The binder covers a surface of the type IV secretion system protein VirB1, from Pseudomonadota, where a helix and loop near the start of the chain lie beside helices from farther along. The binder is a 65-residue minibinder. All structures and outcomes here are computed, so each change in binding is a prediction rather than a measurement.

Target sequence: MDLITLVMACAPFVSTNTMLAVIHEESRGNPWAINVNGKQRQRFRKPATYEEAVVESKRLIAAGANIDMGLTQINSATMMDLGLTVEQVFDPCTNVYAGGTVLTRNFVRASRKEPNQQVALQMAFSAYNTGSYSGGFRNGYVNKIVTRGLSTYGGY

Starting binder sequence: EIEFSDLPDDFSKEEIKSIAEGMVDFLRNLSGYLSPFVKKQHLAFLDKVKKSEYGEEFKDILDKL

Predicted structure:
């Protein structure tokens, strides 16, 4: 799958390198990735296909699990907020658009509190991963995104 | 109805121009890569730009559709 073209086409409102870094850290480019959140994680079979991903995610959600889905790891509550179905979330283009939308929302909100745009962007990465402006700094997520972006931009 | 408040107020004019150019390019030339949902969202964003204070200035970009 050509992730560069997908990101350019489906989330043009976020820099390509930023979206590629998020995809790498969230799913390692696996469009069928599922993660179950919370302390009492339900077991599931890791999907190898679109159809398996949809079936397994629907089962987990119906059982009350909170899950992250697809290339950008769209959360099941976020899916509902955006008015998306599980089928739509596992469409790679829609998933990338949704992830870009969440990141943009996080950045907009952070920018209202933080005038330095680079710091506000890092706060947006933190919130993307942890739901808080600080947790992603402590767990190393922000550093991984920033380091990944520099490697992609810098040619090294 | 035209409501300027419906545009992403947090994008600069230059960012809106760049986003609009990219969306138009894919909608015109490579729309098969866009899901039906995303295609609808991109068209809605471009409609907001057209109805905004930037609509006249970016007319050349928007009229390519």
């Amino acid at each position: 799958m050509d992730l560069i073209t997908l990101v350019m086409a489906c989330a043009p409102f976020v820099s390509t390198n930023t979206m590629l870094a998020v995809i790498h850290e969230e799913s390692r480019g696996n469009p069928w990735a599922i993660n179950v959140n919370g302390k009492q994680r339900q077991r599931f079979r890791k999907p190898a296909t679109y159809e398996e991903a949809v079936v397994e995610s629907k089962r987990l959600i119906a059982a009350g699990a909170n899950i992250d889905m697809g290339l950008t790891q769209i959360n099941s509550a976020t899916m509902m907020d955006l008015g998306l179905t599980v089928e739509q979330v596992f469409d790679p283009c829609t998933n990338v658009y949704a992830g870009g939308t969440v990141l943009t929302r996080n950045f907009v909100r952070a920018s209202r509190k933080e005038p330095n745009q680079q710091v506000a962007l890092q706060m947006a990465f933190s919130a993307y991963n942890t739901g808080s402006y600080s947790g992603g700094f402590r767990n190393g997520y922000v550093n991984k995104i920033v380091t990944r972006g520099l490697s992609t931009y810098g040619g090294y | 109805e035209i409501e300027f408040s419906d545009l992403p107020d947090d994008f600069s004019k230059e960012e809106i121009k760049s986003i609009a150019e990219g969306m138009v390019d894919f909608l015109r030339n490579l729309s098969g890569y866009l899901s039906p949902f995303v295609k609808k969202q991109h068209l809605a964003f471009l409609d907001k730009v057209k109805k905004s204070e930037y609509g006249e200035e970016f007319k050349d970009i928007l009229d390519k559709l």

Each mutant is made from the working design, the best so far, and compared with it. Residues belong to the binder unless marked as the target's.

Does Glu1His improve complementarity at the interface? No, predicted binding worsens greatly. Glu1 sits in the opening loop with no steady target contact, yet swapping its negative charge for a histidine ring leaves the binder without a reliable placement. The contacts do not explain this.

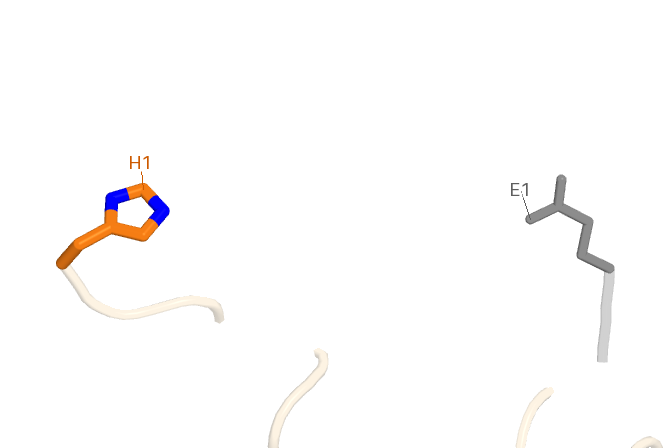
Glu1His on the earlier pose, with the old side chain gray and the new one orange; target residues, blue in close-ups, are too distant to appear. Each close-up shows one of several predicted models, with close polar atoms joined by dashes; the text follows the consensus of the predictions, so the two can differ.

Does Ser31Pro undermine what the working design does well? Yes, severely, according to the prediction. Ser31 has no lasting contact with the target, but it lies in helix 2, where proline would remove a backbone hydrogen bond donor. A distorted helix may be why the mutant cannot be placed with confidence.

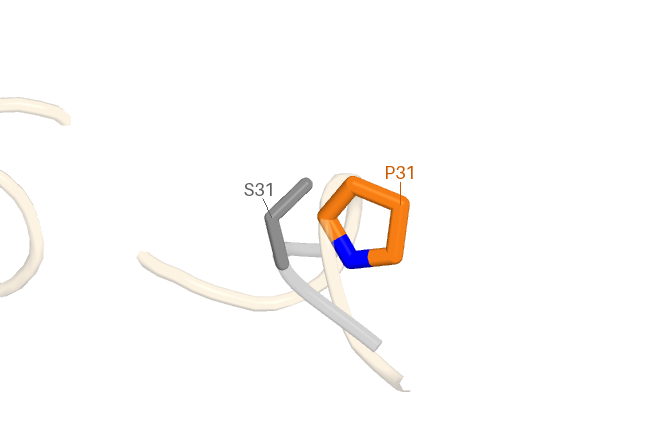
Ser31Pro on the earlier pose, with no target residue near enough to draw.

After Gln41Tyr, does the binder attach better than before? No, it is predicted to attach far less well. Gln41, in helix 3, rests against target Tyr97, whereas the mutant has no dependable bound position. Aromatic rings can stack, but there may be too little room for another here.

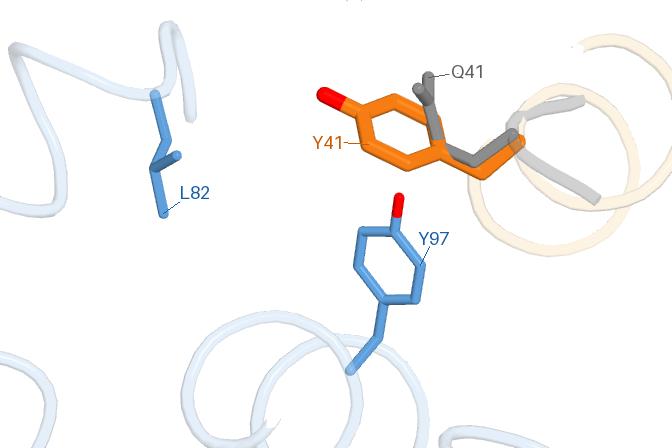
Gln41Tyr on the earlier pose, beside target Leu82 and Tyr97.

Does Met23Val+Phe26Leu+Phe37Ser damage the interface? Yes, computed binding suffers badly. In helix 2, Met23 meets target Pro12 and Phe26 covers target Met8 and Ala9, while in helix 3, Phe37 lies against target Leu84, Thr94 and Tyr97. With all three shrunk, no convincing complex emerges. Lost nonpolar surface is a plausible cause, though no single replacement can be blamed.

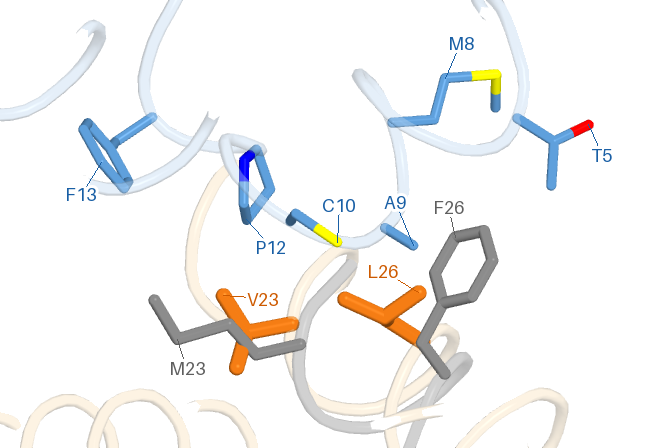
Met23Val and Phe26Leu on the earlier pose, near target Met8, Ala9, Pro12 and Phe13.

Does Phe37Val do anything to binding at all? Yes, it sharply weakens predicted binding and leaves the binder's position uncertain. Valine is still hydrophobic, but it is probably too short to span target Leu84, Thr94 and Tyr97 as the ring does.

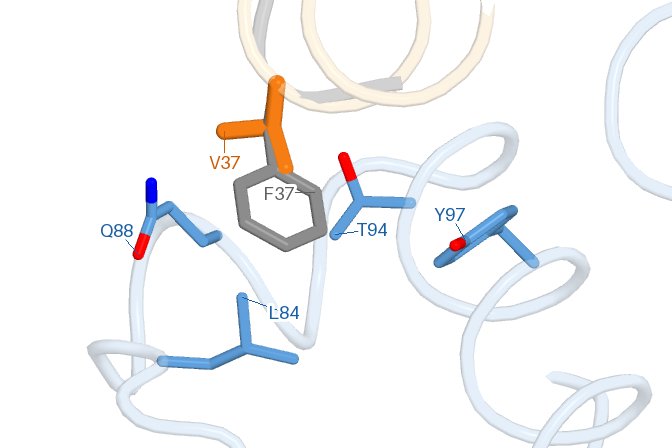
Phe37Val on the earlier pose, with target Leu84, Gln88, Thr94 and Tyr97.

Does Ile19Trp improve the fit with the target? Yes, modelled binding improves, and this mutant becomes the working design. Both side chains reach from helix 2 to target Phe13. Elsewhere, Phe11 now meets target Val108 and Tyr33 meets target Met1, so the benefit may come from how the whole binder settles as much as from the larger side chain.

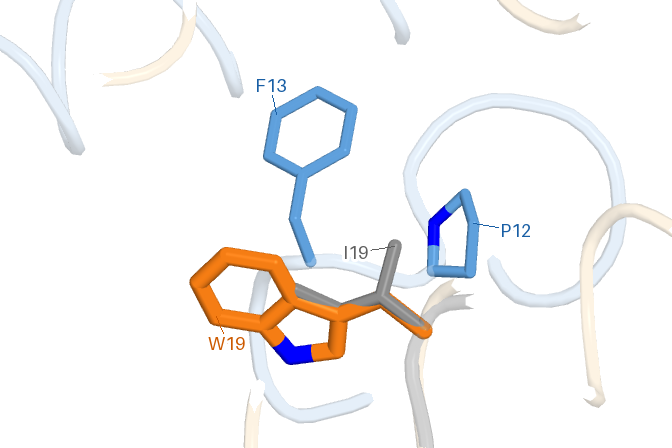
Ile19Trp beside target Pro12 and Phe13.

Does Gln41Ile undercut the working design? Yes, predicted binding falls steeply. Glutamine leans on target Tyr97, but with isoleucine no trustworthy arrangement is found. Since both an aromatic and a branched replacement fare poorly, this position seems to prefer a slender, flexible side chain with a polar tip.

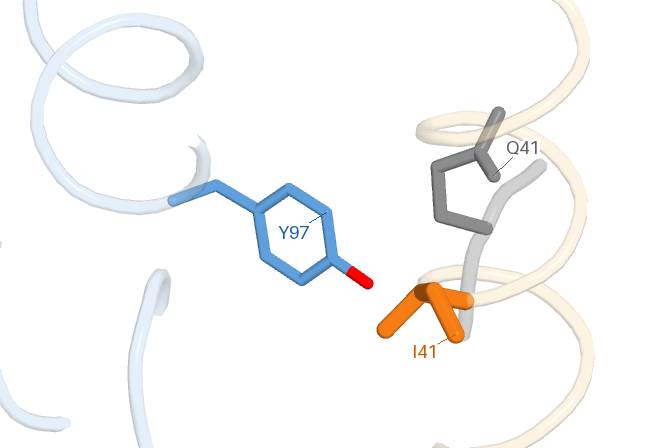
Gln41Ile next to target Tyr97.

With Met23Leu, does the binder hold the target better? No, it is expected to hold far less well. Met23 lies against target Pro12, and the leucine mutant has no clear placement. Leucine is also nonpolar and similar in size, which suggests that methionine's longer, unbranched shape is what suits this target loop.

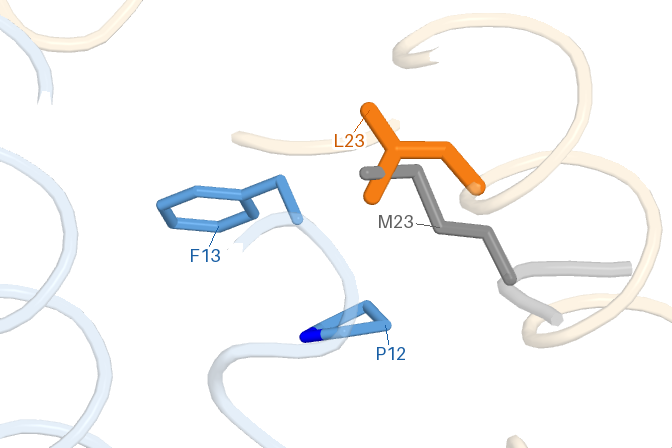
Met23Leu near target Pro12 and Phe13.

Does Phe37Met harm the interface? Yes, binding is predicted to suffer greatly, and the bound arrangement becomes doubtful. Methionine reaches farther than valine, yet neither substitutes for phenylalanine. The patch formed by target Leu84, Thr94 and Tyr97 appears to want a broad, rigid ring.

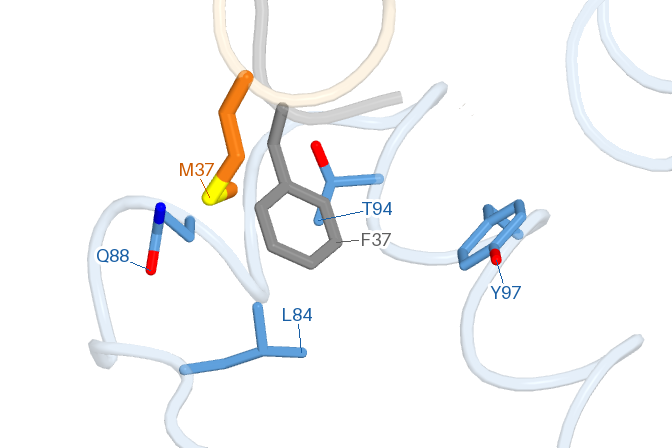
Phe37Met on the earlier pose, facing target Leu84, Gln88, Thr94 and Tyr97.

Does Phe26Ala have any effect on binding? Yes, it greatly strengthens predicted binding and is carried forward. In the working design, Phe26 touches target Thr5, Met8 and Ala9, and alanine keeps only the last. However, Leu30 gains target Thr5 and Ala9, and Tyr33 gains target Leu6. The bulky ring may have been holding helix 2 away from the target's first helix.

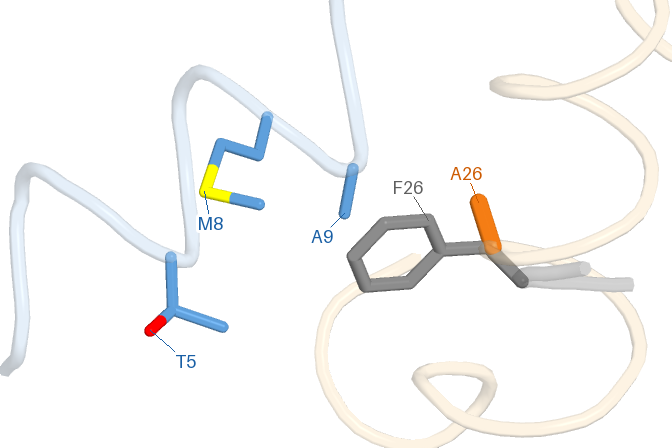
Phe26Ala opposite target Thr5, Met8 and Ala9.

Does Tyr33Ile+Leu34Pro+Val38Leu make the surfaces more complementary? No, computed binding is far worse, with no reliable complex. Beforehand, Tyr33 in helix 2 covers target Thr5 and Leu6, and Leu34 in the following loop covers target Ala9 and Cys10. Val38, in helix 3, nestles among target Cys10, Cys93, Thr94 and Tyr97. A lost ring, a constrained loop or crowding could each be responsible.

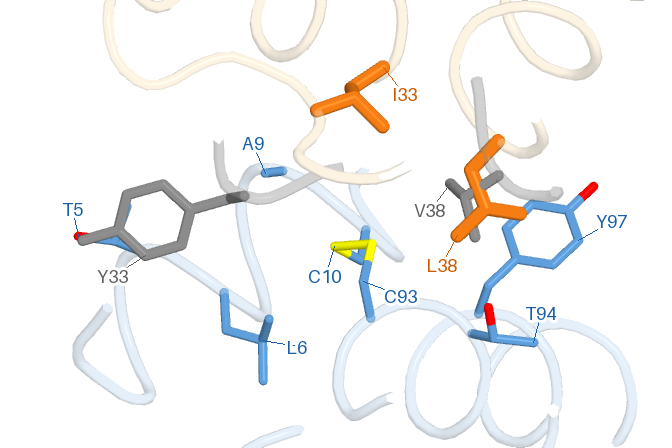
Tyr33Ile and Val38Leu, with target residues including Thr5, Leu6, Cys10, Cys93 and Tyr97.

Does Glu1His+Ile2Phe+Pro8Val undermine the existing interface? No, it is predicted to build on it, and all three replacements enter the working design. His1 reaches target Leu82 and Gly83, where glutamate had no steady partner. Ile2 touched only target Leu82, while Phe2 adds target Thr101 and Arg105, plus a hydrogen bond between its backbone and that of target Asp81. In helix 1, Pro8 grazed target Val108, and Val8 makes no lasting contact.

Elsewhere, Leu7 gains target Thr104, Asp10 gains target Val108, and Met23 shifts from target Pro12 to target Phe13. Better anchoring of the opening loop may explain the gain, but the credit belongs to the set. Glu1His alone fared very poorly in the starting design, so its surroundings seem to matter.

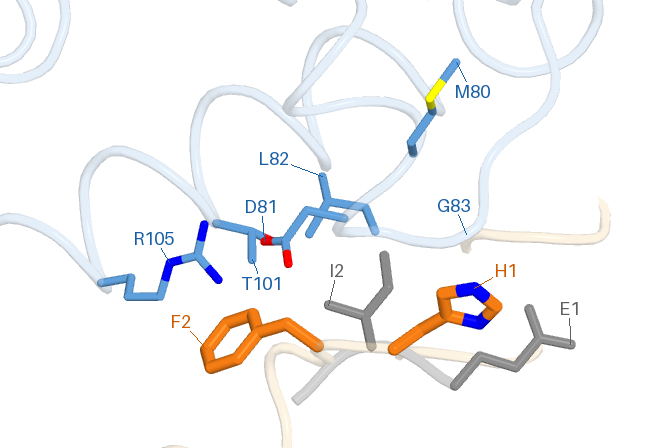
Glu1His and Ile2Phe near target Asp81, Leu82, Gly83, Thr101 and Arg105, with the old binder laid onto the new pose.

After Asp10Val, does the binder attach more firmly? No, it is predicted to attach about as before, so Asp10 stays. This helix 1 aspartate touches target Val108 and forms a salt bridge with target Arg112. Valine instead lies against target Phe107, Val108 and Ser111, and Asp6 takes over the bridge. Other contacts appear, but His1 loses its partners and Phe2 its backbone hydrogen bond, so gains and losses may cancel.

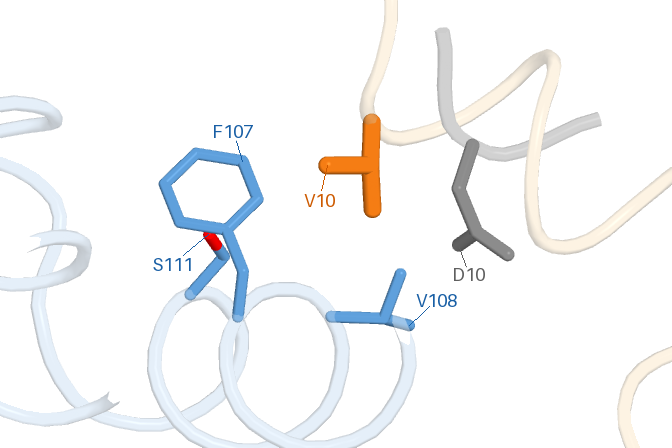
Asp10Val near target Phe107, Val108 and Ser111, with the old binder laid onto the new pose.

Does Leu34Tyr damage the interface? Yes, modelled binding suffers. Tyrosine keeps leucine's contacts with target Ala9 and Cys10 and adds a hydrogen bond to the backbone of target Ala9. Meanwhile, the hydrogen bond from His42 moves from that backbone to that of target Cys10, and Ser35 loses its packing against target Cys93. The new bond may not repay the disturbance to its neighbours.

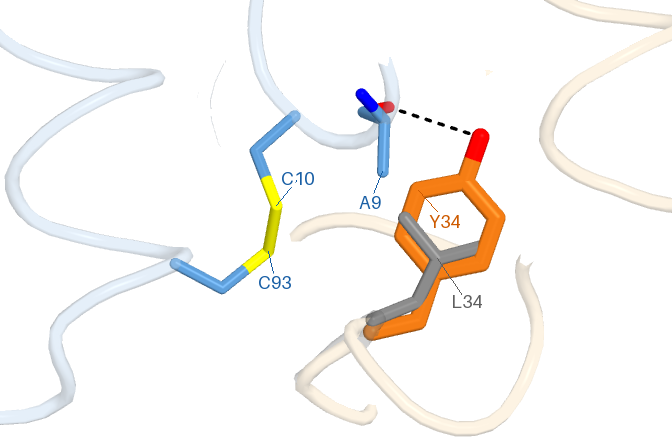
Leu34Tyr beside target Ala9, Cys10 and Cys93.

Does Leu34Ile change binding at all? Not really, it is predicted to be neutral and is not kept. Isoleucine retains target Ala9 but lets go of target Cys10, which His42 picks up while leaving target Tyr97. New contacts from Phe4 and Leu30 may help even the balance.

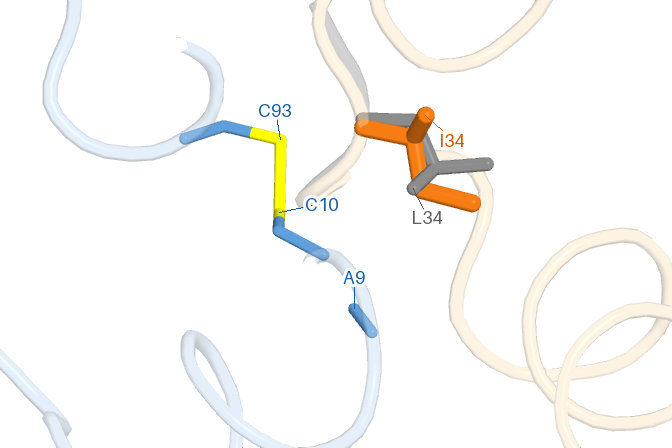
Leu34Ile with target Ala9, Cys10 and Cys93.

Does Leu34Val improve complementarity? No, computed binding is essentially unchanged, and Leu34 remains. Valine only brushes target Ala9, Cys10 and Cys93. At target Tyr97, His42 drops away and the Phe4 backbone gains a hydrogen bond, while Leu7 reaches target Arg105. Position 34 seems to accept modest aliphatic side chains more readily than a large ring.

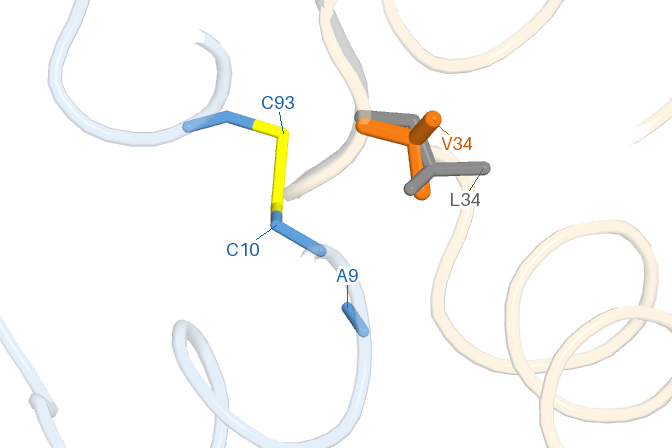
Leu34Val near target Ala9, Cys10 and Cys93.

Does Trp19Ile undermine what the working design does well? No, predicted binding improves, and the return to isoleucine is kept. Either residue touches target Phe13. The Phe4 backbone gains a hydrogen bond to target Tyr97, Leu7 meets target Arg105 and Leu30 meets target Met8, while Phe11 leaves target Val108 and His42 leaves target Tyr97. Tryptophan helped before the replacements at positions 1, 2, 8 and 26, so the preferred size here probably depends on the rest of the binder.

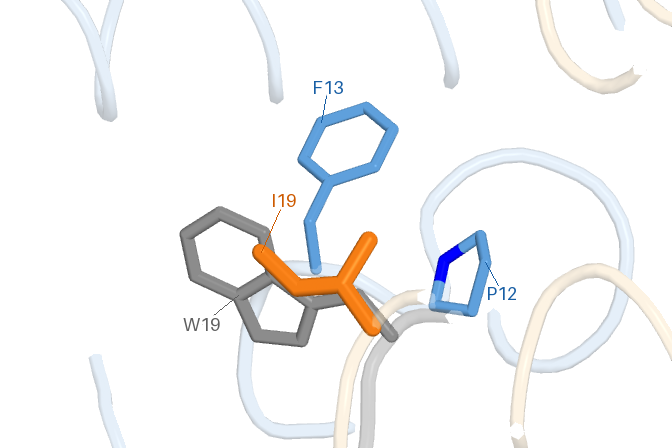
Trp19Ile beside target Pro12 and Phe13.

After Val38Phe, does the binder attach to the target better than before? No, it is predicted to attach far less well. Valine fits among target Cys10, Cys93, Thr94 and Tyr97, but with phenylalanine the binder finds no secure position. The space between those residues is probably too tight for an aromatic ring.

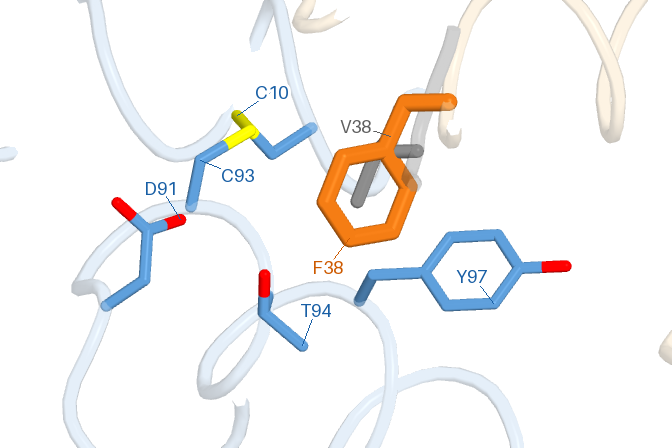
Val38Phe among target Cys10, Asp91, Cys93, Thr94 and Tyr97.

Does Leu30Lys harm the interface? No, binding is expected to hold about level, and Leu30 stays. Both side chains extend from helix 2 to target Thr5, Met8 and Ala9. Lysine's hydrocarbon stem can plausibly stand in for leucine while its charged tip stays in water.

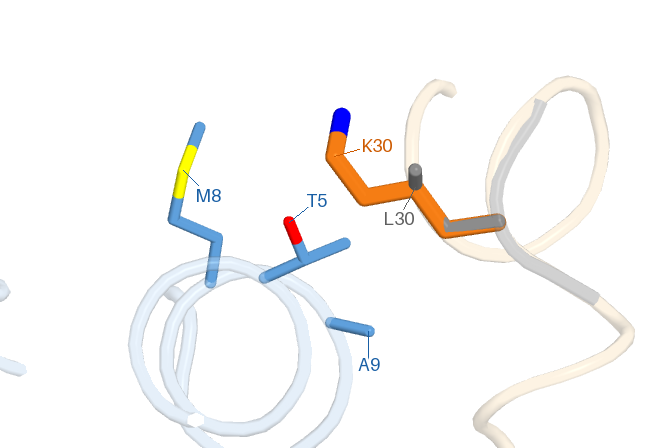
Leu30Lys against target Thr5, Met8 and Ala9.

The best design overall is the starting binder with Glu1His+Ile2Phe+Pro8Val+Phe26Ala. It is predicted to bind far better than the start, and its interface is modelled with confidence.

Final binder sequence: HFEFSDLVDDFSKEEIKSIAEGMVDALRNLSGYLSPFVKKQHLAFLDKVKKSEYGEEFKDILDKL

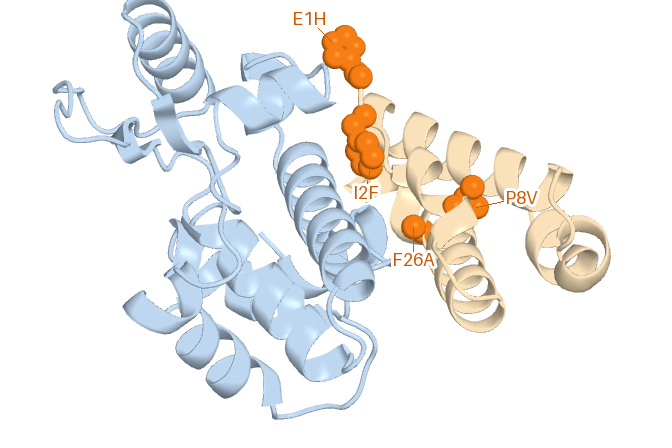
The whole final complex, with the target pale blue, the binder pale orange and the side chains that differ from the start as orange spheres.

Against this target, the predictions favor an interface built around a broad aromatic ring at binder position 37, a compact valine at 38 and a slender, polar glutamine at 41, all meeting target Tyr97. Along the target's first helix, they favor a small residue at 26, a side chain with a nonpolar stem at 30 and a modest aliphatic one at 34. By target Pro12 and Phe13, they favor unbranched methionine at 23 and a hydrophobic residue at 19, sized to suit the rest of the binder. His1 and Phe2, favored as a set with Val8, extend the contacts around target Leu82, while position 10 accepts either an acid that pairs with target Arg112 or a small nonpolar side chain.

The predictions argue against aromatic bulk at positions 26, 34, 38 and 41, giving up the ring at 37, branched aliphatic side chains at 23 and 41, and proline at position 31 in helix 2.